Q: What surface of the target does this antibody Fv cover?

A: On the target, a Planctomycetota 8-oxo-dGTP diphosphatase, it covers strands bearing phenylalanines, the acidic loop between them, the N-terminus and neighbouring helices carrying arginines.

Q: Here is the target: MPADKKIAVAVVLQSGCVLAGIRSDTAAECPGAYEFPGGKVEPHENPNQAAARECLEETGIEIDVGPIIDRSFFENETGFTEILFFSGSVRQHSFALPPFFWLPIDALRRELFPAANRRVLNVLLAFQGGSLPPRFQG

And the starting design: VH: EVQLVESGGGLVQPGGSLRLSCAASGFNINKRAMHWVRQAPGKGLEWVSAISPNGGKTYYADSVKGRFTISRDNSKNTLYLQMNSLRAEDTAVYYCARLTRNDEETYEDDDVWGQGTLVTVSS VL: DIQMTQSPSSLSASVGDRVTITCQASQDDGLSFNWYQQKPGKAPKLLIYDNDVLQTGVPSRFSGSGSGTDFTFTISSLQPEDIATYYCQQMDLYLQTFGQGTKVEIK

Predicted complex (target, then binder):
Amino acid sequence: MPADKKIAVAVVLQSGCVLAGIRSDTAAECPGAYEFPGGKVEPHENPNQAAARECLEETGIEIDVGPIIDRSFFENETGFTEILFFSGSVRQHSFALPPFFWLPIDALRRELFPAANRRVLNVLLAFQGGSLPPRFQG
Amino acid sequence: EVQLVESGGGLVQPGGSLRLSCAASGFNINKRAMHWVRQAPGKGLEWVSAISPNGGKTYYADSVKGRFTISRDNSKNTLYLQMNSLRAEDTAVYYCARLTRNDEETYEDDDVWGQGTLVTVSS
Amino acid sequence: DIQMTQSPSSLSASVGDRVTITCQASQDDGLSFNWYQQKPGKAPKLLIYDNDVLQTGVPSRFSGSGSGTDFTFTISSLQPEDIATYYCQQMDLYLQTFGQGTKVEIK
Repeated sequence: MPADKKIAVAVVLQSGCVLAGIRSDTAAECPGAYEFPGGKVEPHENPNQAAARECLEETGIEIDVGPIIDRSFFENETGFTEILFFSGSVRQHSFALPPFFWLPIDALRRELFPAANRRVLNVLLAFQGGSLPPRFQG
Repeated sequence: EVQLVESGGGLVQPGGSLRLSCAASGFNINKRAMHWVRQAPGKGLEWVSAISPNGGKTYYADSVKGRFTISRDNSKNTLYLQMNSLRAEDTAVYYCARLTRNDEETYEDDDVWGQGTLVTVSS
Repeated sequence: DIQMTQSPSSLSASVGDRVTITCQASQDDGLSFNWYQQKPGKAPKLLIYDNDVLQTGVPSRFSGSGSGTDFTFTISSLQPEDIATYYCQQMDLYLQTFGQGTKVEIK
């Protein structure tokens, strides 16, 4: 089913950490909240390409994009926006560009992220110290 | 108080037509996708149709495509279901609904259903 | 299209029993599940959304769990007012899919 708008998000795991950032205090949506790298899917690209592009642009980190791990939706006057979460694996170890950083999974707090991330965070938190589902391991 | 009230149900012969209405109060129907869901006597819930918040897109279950048309009149805050070429298997209670969403701006979810209106298709 | 298999189709339990209902999707498309209660002659009532979030005003004896293709709804201690039919439901944008329903009775 085509959504009215699509957003692609990269969930990038490395050494017990996930790539996350903190939104600007002036952001239009959820200012000051934690977020994964991502953004709007442009008309000329597939969502997996958008996830890689946004991750590189925002964080400086190149990733190989894995499978879809979650789909979330929100609705407004213009219709549904679909948020597609992809797993990602880093090509080489590197530092993330501010405001992004490597957040330890054991320090994750669901209430600091927007609602659309809820199921992804539940999976990350539930499998701390164990094996993540294959689709999260890129 | 947020409320949905269906009307227009009744007895109709196979091949006939009927138009259902769903009057909304307490919210604007142009702000949310709206749905029709039906339930045949003694059976489970079956999704029928949806219309996007701006009304630009409409969706139908395969069982009703080409026969049913969902629409709305924003000036009356009312949702409609035009049912044509009715069959015995269309006999059901028809509900209109504003279904649960996952909204980044709010965690609270606000599911609203009408009371239902009975459509009986019988010769 | 996603097929949803809800089981059991009916069950009978005593007051105080733990009741478990399952719903299985034919494939994992990353979609979440909701759970509805319907009493005779009434419209369905949402109990749980987003796999495991309890709707406001719903008693804490109700819960949901699961991920992927396998989802579970639990009543921790069945009460007489819980006699109803329960449905799982999955939303794919505007498309809705309901399970077949599980009728819960007190024996």

How should I read your answers?

A: All structures and changes in binding are computed predictions, unconfirmed by measurement. H: and L: mark the binder's heavy and light chains, and unprefixed residues are the target's. Numbering is sequential along each chain.

Q: Does L:Leu93Trp outperform the starting design at binding?

A: No, it is predicted to underperform. In CDR-L3, L:Leu93 nestles against Phe73, Phe80 and the N-terminal Met1 to Ala3. Tryptophan may be too bulky there, but its model is too uncertain to show contacts.

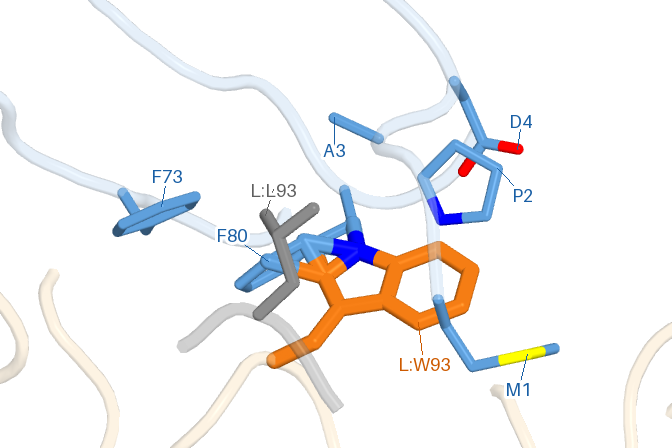
L:Leu93Trp beside Met1, Phe73 and Phe80, with the old side chain gray, the new one orange and target residues blue. In every panel, a dashed line is a polar contact in that particular model; the text follows the consensus of the predictions, so the two can differ.

Q: Does H:Tyr107Glu leave affinity intact?

A: Yes, predicted affinity is about the same. The CDR-H3 tyrosine rests on Ala115, while glutamate makes no lasting contact, so that packing seems dispensable. The edit is not kept.

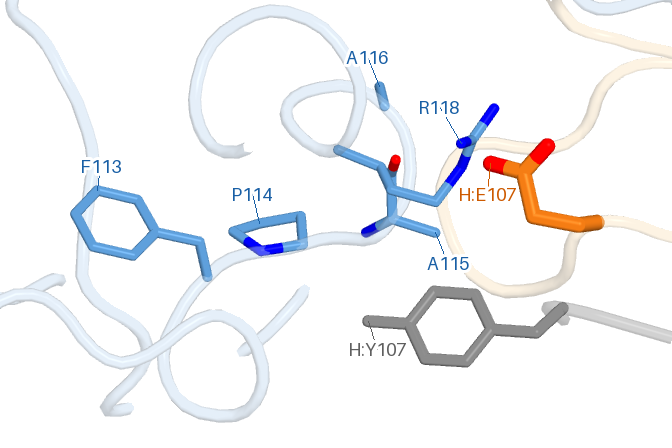
H:Tyr107Glu near Ala115, Ala116 and Arg118.

Q: Tell me if H:Lys31Gln/H:Asn54His/H:Arg101Asn/L:Asp92Gln compromises binding.

A: Yes, modelled binding is compromised. Beforehand, H:Lys31 forms a salt bridge with Glu77 and L:Asp92 with Arg71, while H:Arg101 hydrogen-bonds to the Glu75 backbone and H:Asn54 grazes the loop. Removing complementary charges may be the cost, though this design cannot be placed reliably on the target.

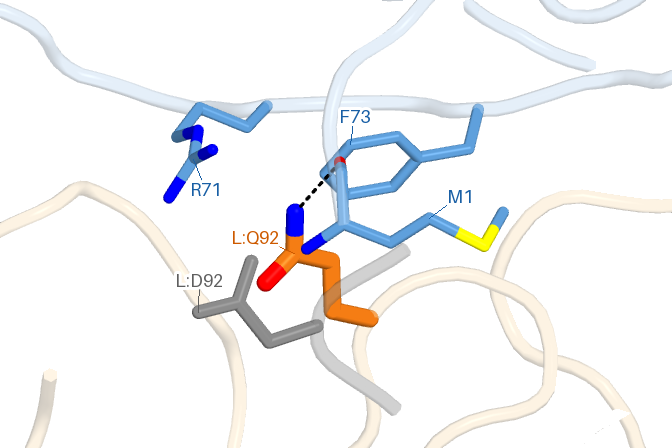
L:Asp92Gln with Met1, Arg71 and Phe73.

Q: Would L:Leu93Pro tighten or loosen the grip?

A: Tighten it, by prediction. Proline keeps Phe73 and Phe80 but releases the N-terminus, and its compact ring may steady the loop. Elsewhere, H:Lys31 loses Glu77 while the heavy chain gains packing on Glu75, Asn76 and Thr78. This becomes the best design so far.

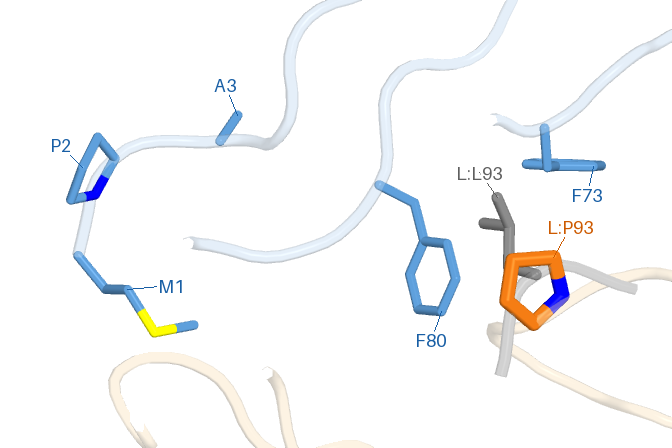
L:Leu93Pro with Met1 to Ala3, Phe73 and Phe80.

Q: Is adding H:Pro53Arg/L:Gly30Lys expected to increase affinity?

A: Yes, an increase is expected. In CDR-H2, arginine goes beyond proline's simple packing, with a salt bridge to Glu77 and a hydrogen bond to the Asn76 backbone. In CDR-L1, lysine keeps glycine's backbone bond with Arg71 and lies along Ile68 to Arg71, despite the like charge of Arg135 nearby. Either edit could be responsible, and both carry forward.

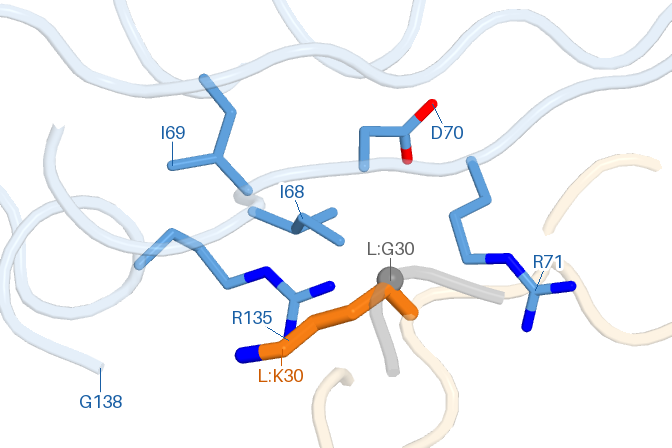
L:Gly30Lys with Ile68 to Arg71 and Arg135.

Q: Would H:Gly56Ser/L:Leu31Arg/L:Ser32Thr/L:Asp50Glu bind any differently from the best design so far?

A: Yes, more weakly in the prediction. L:Arg31 puts positive charge beside Arg71, where leucine offers neutral packing. L:Thr32 lacks serine's hydrogen bond to Arg119, and L:Glu50 keeps the salt bridges to Arg118 and Arg119 but stops packing against the latter. The L:Asp28 bridge to Arg135 also goes. A new bond from H:Ser56 to the Thr78 backbone apparently cannot compensate.

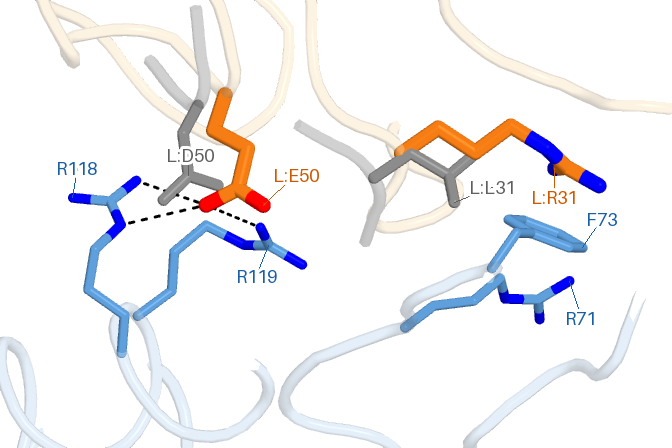
L:Asp50Glu and L:Leu31Arg with Arg71, Phe73, Arg118 and Arg119.

Q: Does L:Ser32Tyr outperform the best design so far?

A: No, it is predicted to underperform by a wide margin. Serine tucks against Arg119 and hydrogen-bonds to it. A large ring plausibly crowds that spot, although no trustworthy structure emerges to show it.

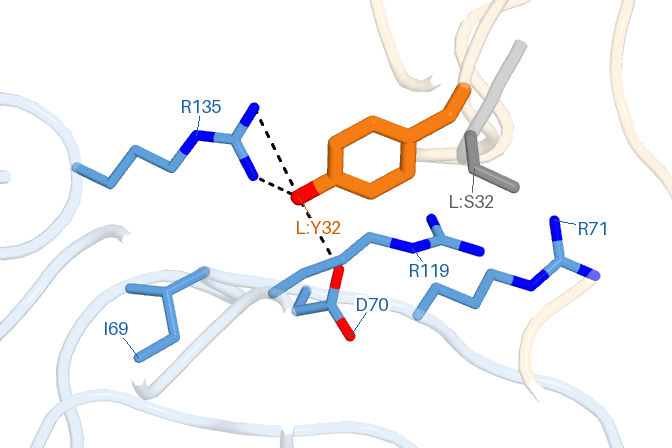
L:Ser32Tyr near Asp70, Arg71 and Arg119.

Q: Does H:Arg53Tyr/H:Lys57Arg/H:Tyr59Glu/L:Asp29Gly leave affinity intact?

A: No, computed affinity drops. H:Tyr53 trades the Glu77 salt bridge for a bond to its backbone. H:Glu59 gives up tyrosine's contacts with Asp4 and Phe80, a patch probably ill suited to an acid. These losses may outweigh the salt bridge H:Arg57 gains with Asp4. L:Gly29 preserves the backbone bond to Arg71.

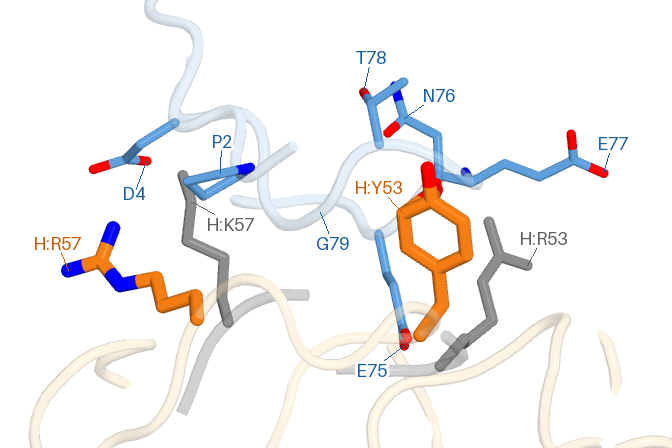
H:Arg53Tyr and H:Lys57Arg with Asp4, Asn76, Glu77 and Thr78.

Q: Tell me if H:Met34Thr/H:Gly56Lys compromises binding.

A: Yes, predicted binding suffers. Neither position holds the target steadily before or after, so direct contacts don't explain it. The effect may be indirect: H:Arg32 and H:Ala33 lose their bonds to Glu75, and H:Arg53 shifts its hydrogen bonding from Asn76 to Glu75.

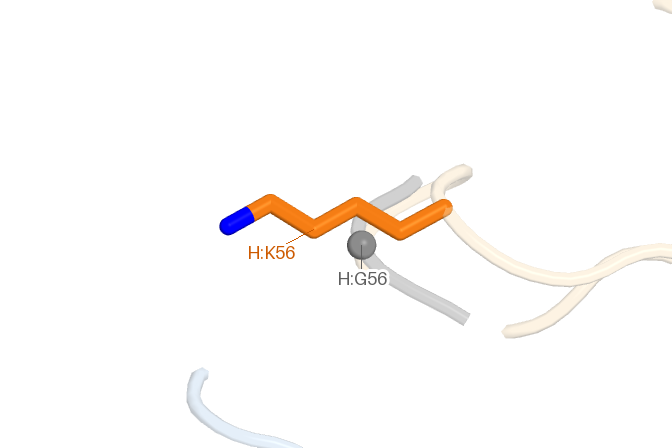
H:Gly56Lys, with no target residue close enough to draw.

Q: Would H:Gly56Gln/L:Asp29Ser/L:Leu31Ile/L:Ser32Asn tighten or loosen the grip?

A: Loosen it, as modelled. The first three edits keep much the same contacts, but L:Asn32 touches Arg119 without serine's hydrogen bond. That echoes the threonine design and suggests serine fits especially well, though the other edits may contribute.

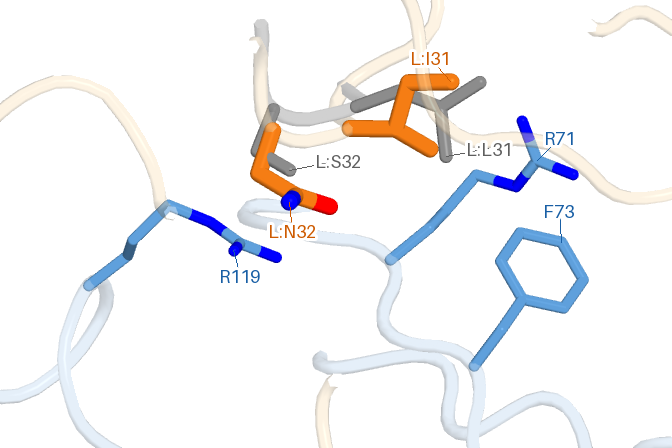
L:Leu31Ile and L:Ser32Asn with Arg71, Phe73 and Arg119.

Q: Is H:Asn54Phe/H:Tyr59Lys/L:Lys30Tyr/L:Leu31Pro expected to increase affinity?

A: No, a large decrease is expected. L:Pro31 abandons leucine's packing on Arg71 and Phe73, H:Phe54 loses a backbone bond with Glu77, and H:Lys59 leaves Asp4 and Phe80 for Met1. L:Tyr30 still lies along the strand, and both light-chain positions gain backbone bonds to Arg119, but L:Ser32 loses its own bond there. The blame cannot be assigned to one edit.

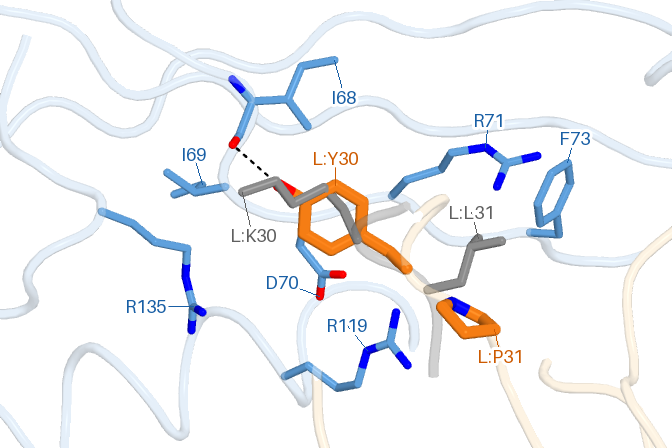
L:Lys30Tyr and L:Leu31Pro with Ile68 to Arg71, Phe73 and Arg119.

Q: Would L:Leu31Ile/L:Pro93Ile bind any differently from the best design so far?

A: Yes, far more weakly, by prediction. Both positions lose Phe73: L:Ile31 only brushes Arg71, and L:Ile93 keeps just Phe80. H:Arg32 and H:Ala33 also lose their bonds to Glu75. Since L:Ile31 packs normally in the earlier design with L:Pro93, replacing proline may be what unsettles the interface.

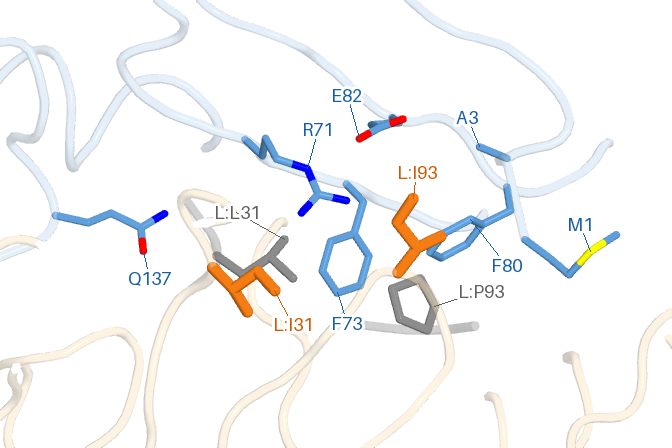
L:Pro93Ile and L:Leu31Ile with Arg71, Phe73 and Phe80.

Q: Does H:Tyr59Thr/L:Val53Ser/L:Pro93Phe/L:Tyr94Trp outperform the best design so far?

A: No, its predicted binding is much weaker. H:Thr59 and L:Trp94 both lose hydrogen bonds to Asp4 and meet Met1, while L:Ser53 gives up valine's packing on Arg118. L:Phe93 still reaches Phe73 and Phe80, but the larger CDR-L3 rings may shift the binder, as H:Arg32 and H:Ala33 again lose their Glu75 bonds.

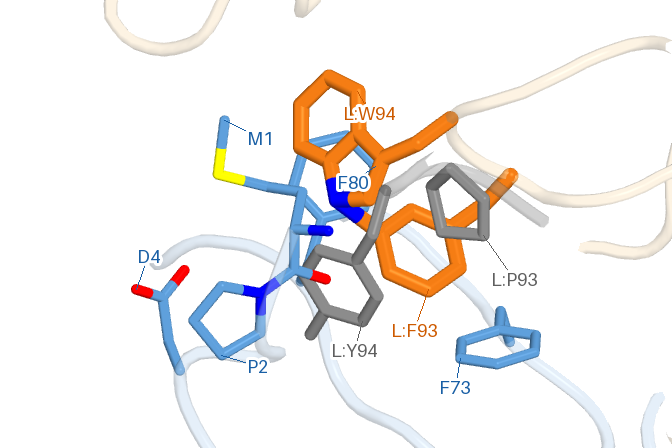
L:Tyr94Trp and L:Pro93Phe with Met1, Asp4, Phe73 and Phe80.

Q: Does H:Tyr59Phe leave affinity intact?

A: No, modelled affinity drops. Without its hydroxyl, this CDR-H2 residue cannot hydrogen-bond to Asp4, and the ring moves from Phe80 to Met1. The same Glu75 bonds disappear too, so the hydroxyl may help seat the heavy chain.

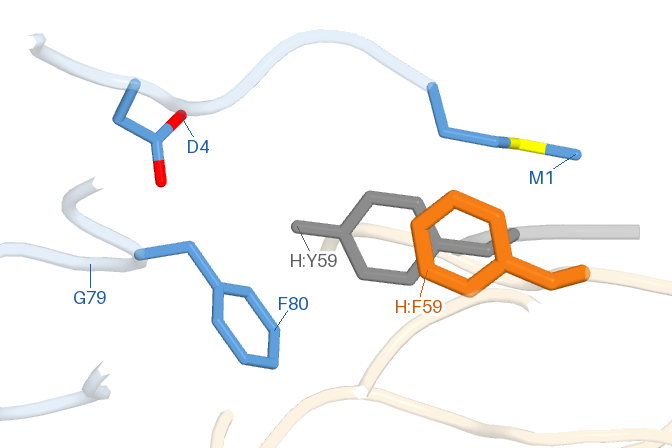
H:Tyr59Phe with Met1, Asp4, Gly79 and Phe80.

Q: Tell me if H:Asp103Gly/H:Tyr107Glu/H:Asp109Asn/L:Met91Trp compromises binding.

A: It doesn't; it is predicted to strengthen it. H:Gly103 forms a backbone bond with Ala116, which aspartate only skims, and L:Trp91 lays its ring against Phe73, which methionine hardly reaches. H:Arg101 and H:Glu104 gain bonds to Glu75, although H:Asn54 loses its bond to Glu77 and H:Tyr59 its bond to Asp4. H:Glu107 and H:Asn109 make no lasting contact, so the other two edits are likelier contributors, but neither is isolated. All four are kept.

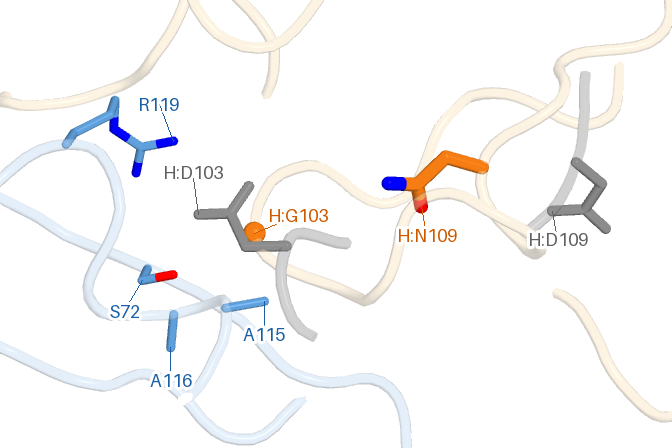
H:Asp103Gly and H:Asp109Asn with Ser72, Ala115, Ala116 and Arg119.

Q: Which design is best overall?

A: That one, which is predicted to bind far better than the start. It carries H:Pro53Arg/H:Asp103Gly/H:Tyr107Glu/H:Asp109Asn/L:Gly30Lys/L:Met91Trp/L:Leu93Pro: VH: EVQLVESGGGLVQPGGSLRLSCAASGFNINKRAMHWVRQAPGKGLEWVSAISRNGGKTYYADSVKGRFTISRDNSKNTLYLQMNSLRAEDTAVYYCARLTRNGEETEENDDVWGQGTLVTVSS VL: DIQMTQSPSSLSASVGDRVTITCQASQDDKLSFNWYQQKPGKAPKLLIYDNDVLQTGVPSRFSGSGSGTDFTFTISSLQPEDIATYYCQQWDPYLQTFGQGTKVEIK

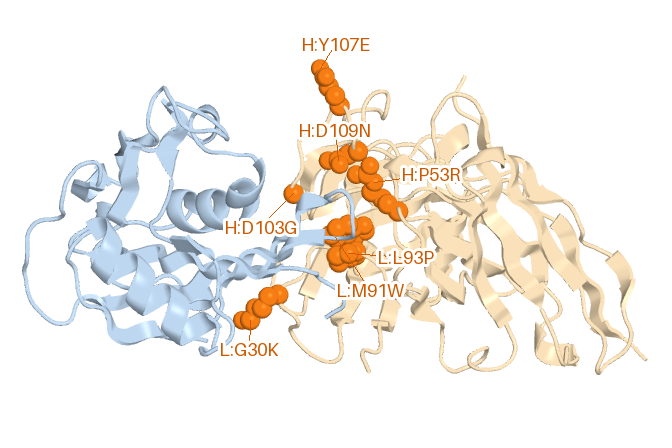
The final complex, with the target pale blue, the binder pale orange and side chains that differ from the start as orange spheres.

Q: What does this target want from a binder?

A: The predictions favor a nonpolar centre flanked by matching charges. L:Leu31, L:Trp91, L:Pro93 and L:Tyr94 cover Phe73 and Phe80. Basic H:Arg32, H:Arg53 and H:Arg101 face the Glu75 and Glu77 patch, while H:Lys57 meets Asp4. Acidic L:Asp28, L:Asp50 and L:Asp52 pair with the helical arginines. L:Lys30 and H:Gly103 supply backbone bonds to Arg71 and Ala116.

They also favor keeping the small, polar L:Ser32 and the hydroxyl-bearing H:Tyr59, and avoiding bulky rings in place of L:Ser32 or L:Pro93. Less certainly, because those edits come in groups, they disfavor positive charge or proline in place of L:Leu31, and changes that pull H:Arg32 and H:Ala33 off Glu75.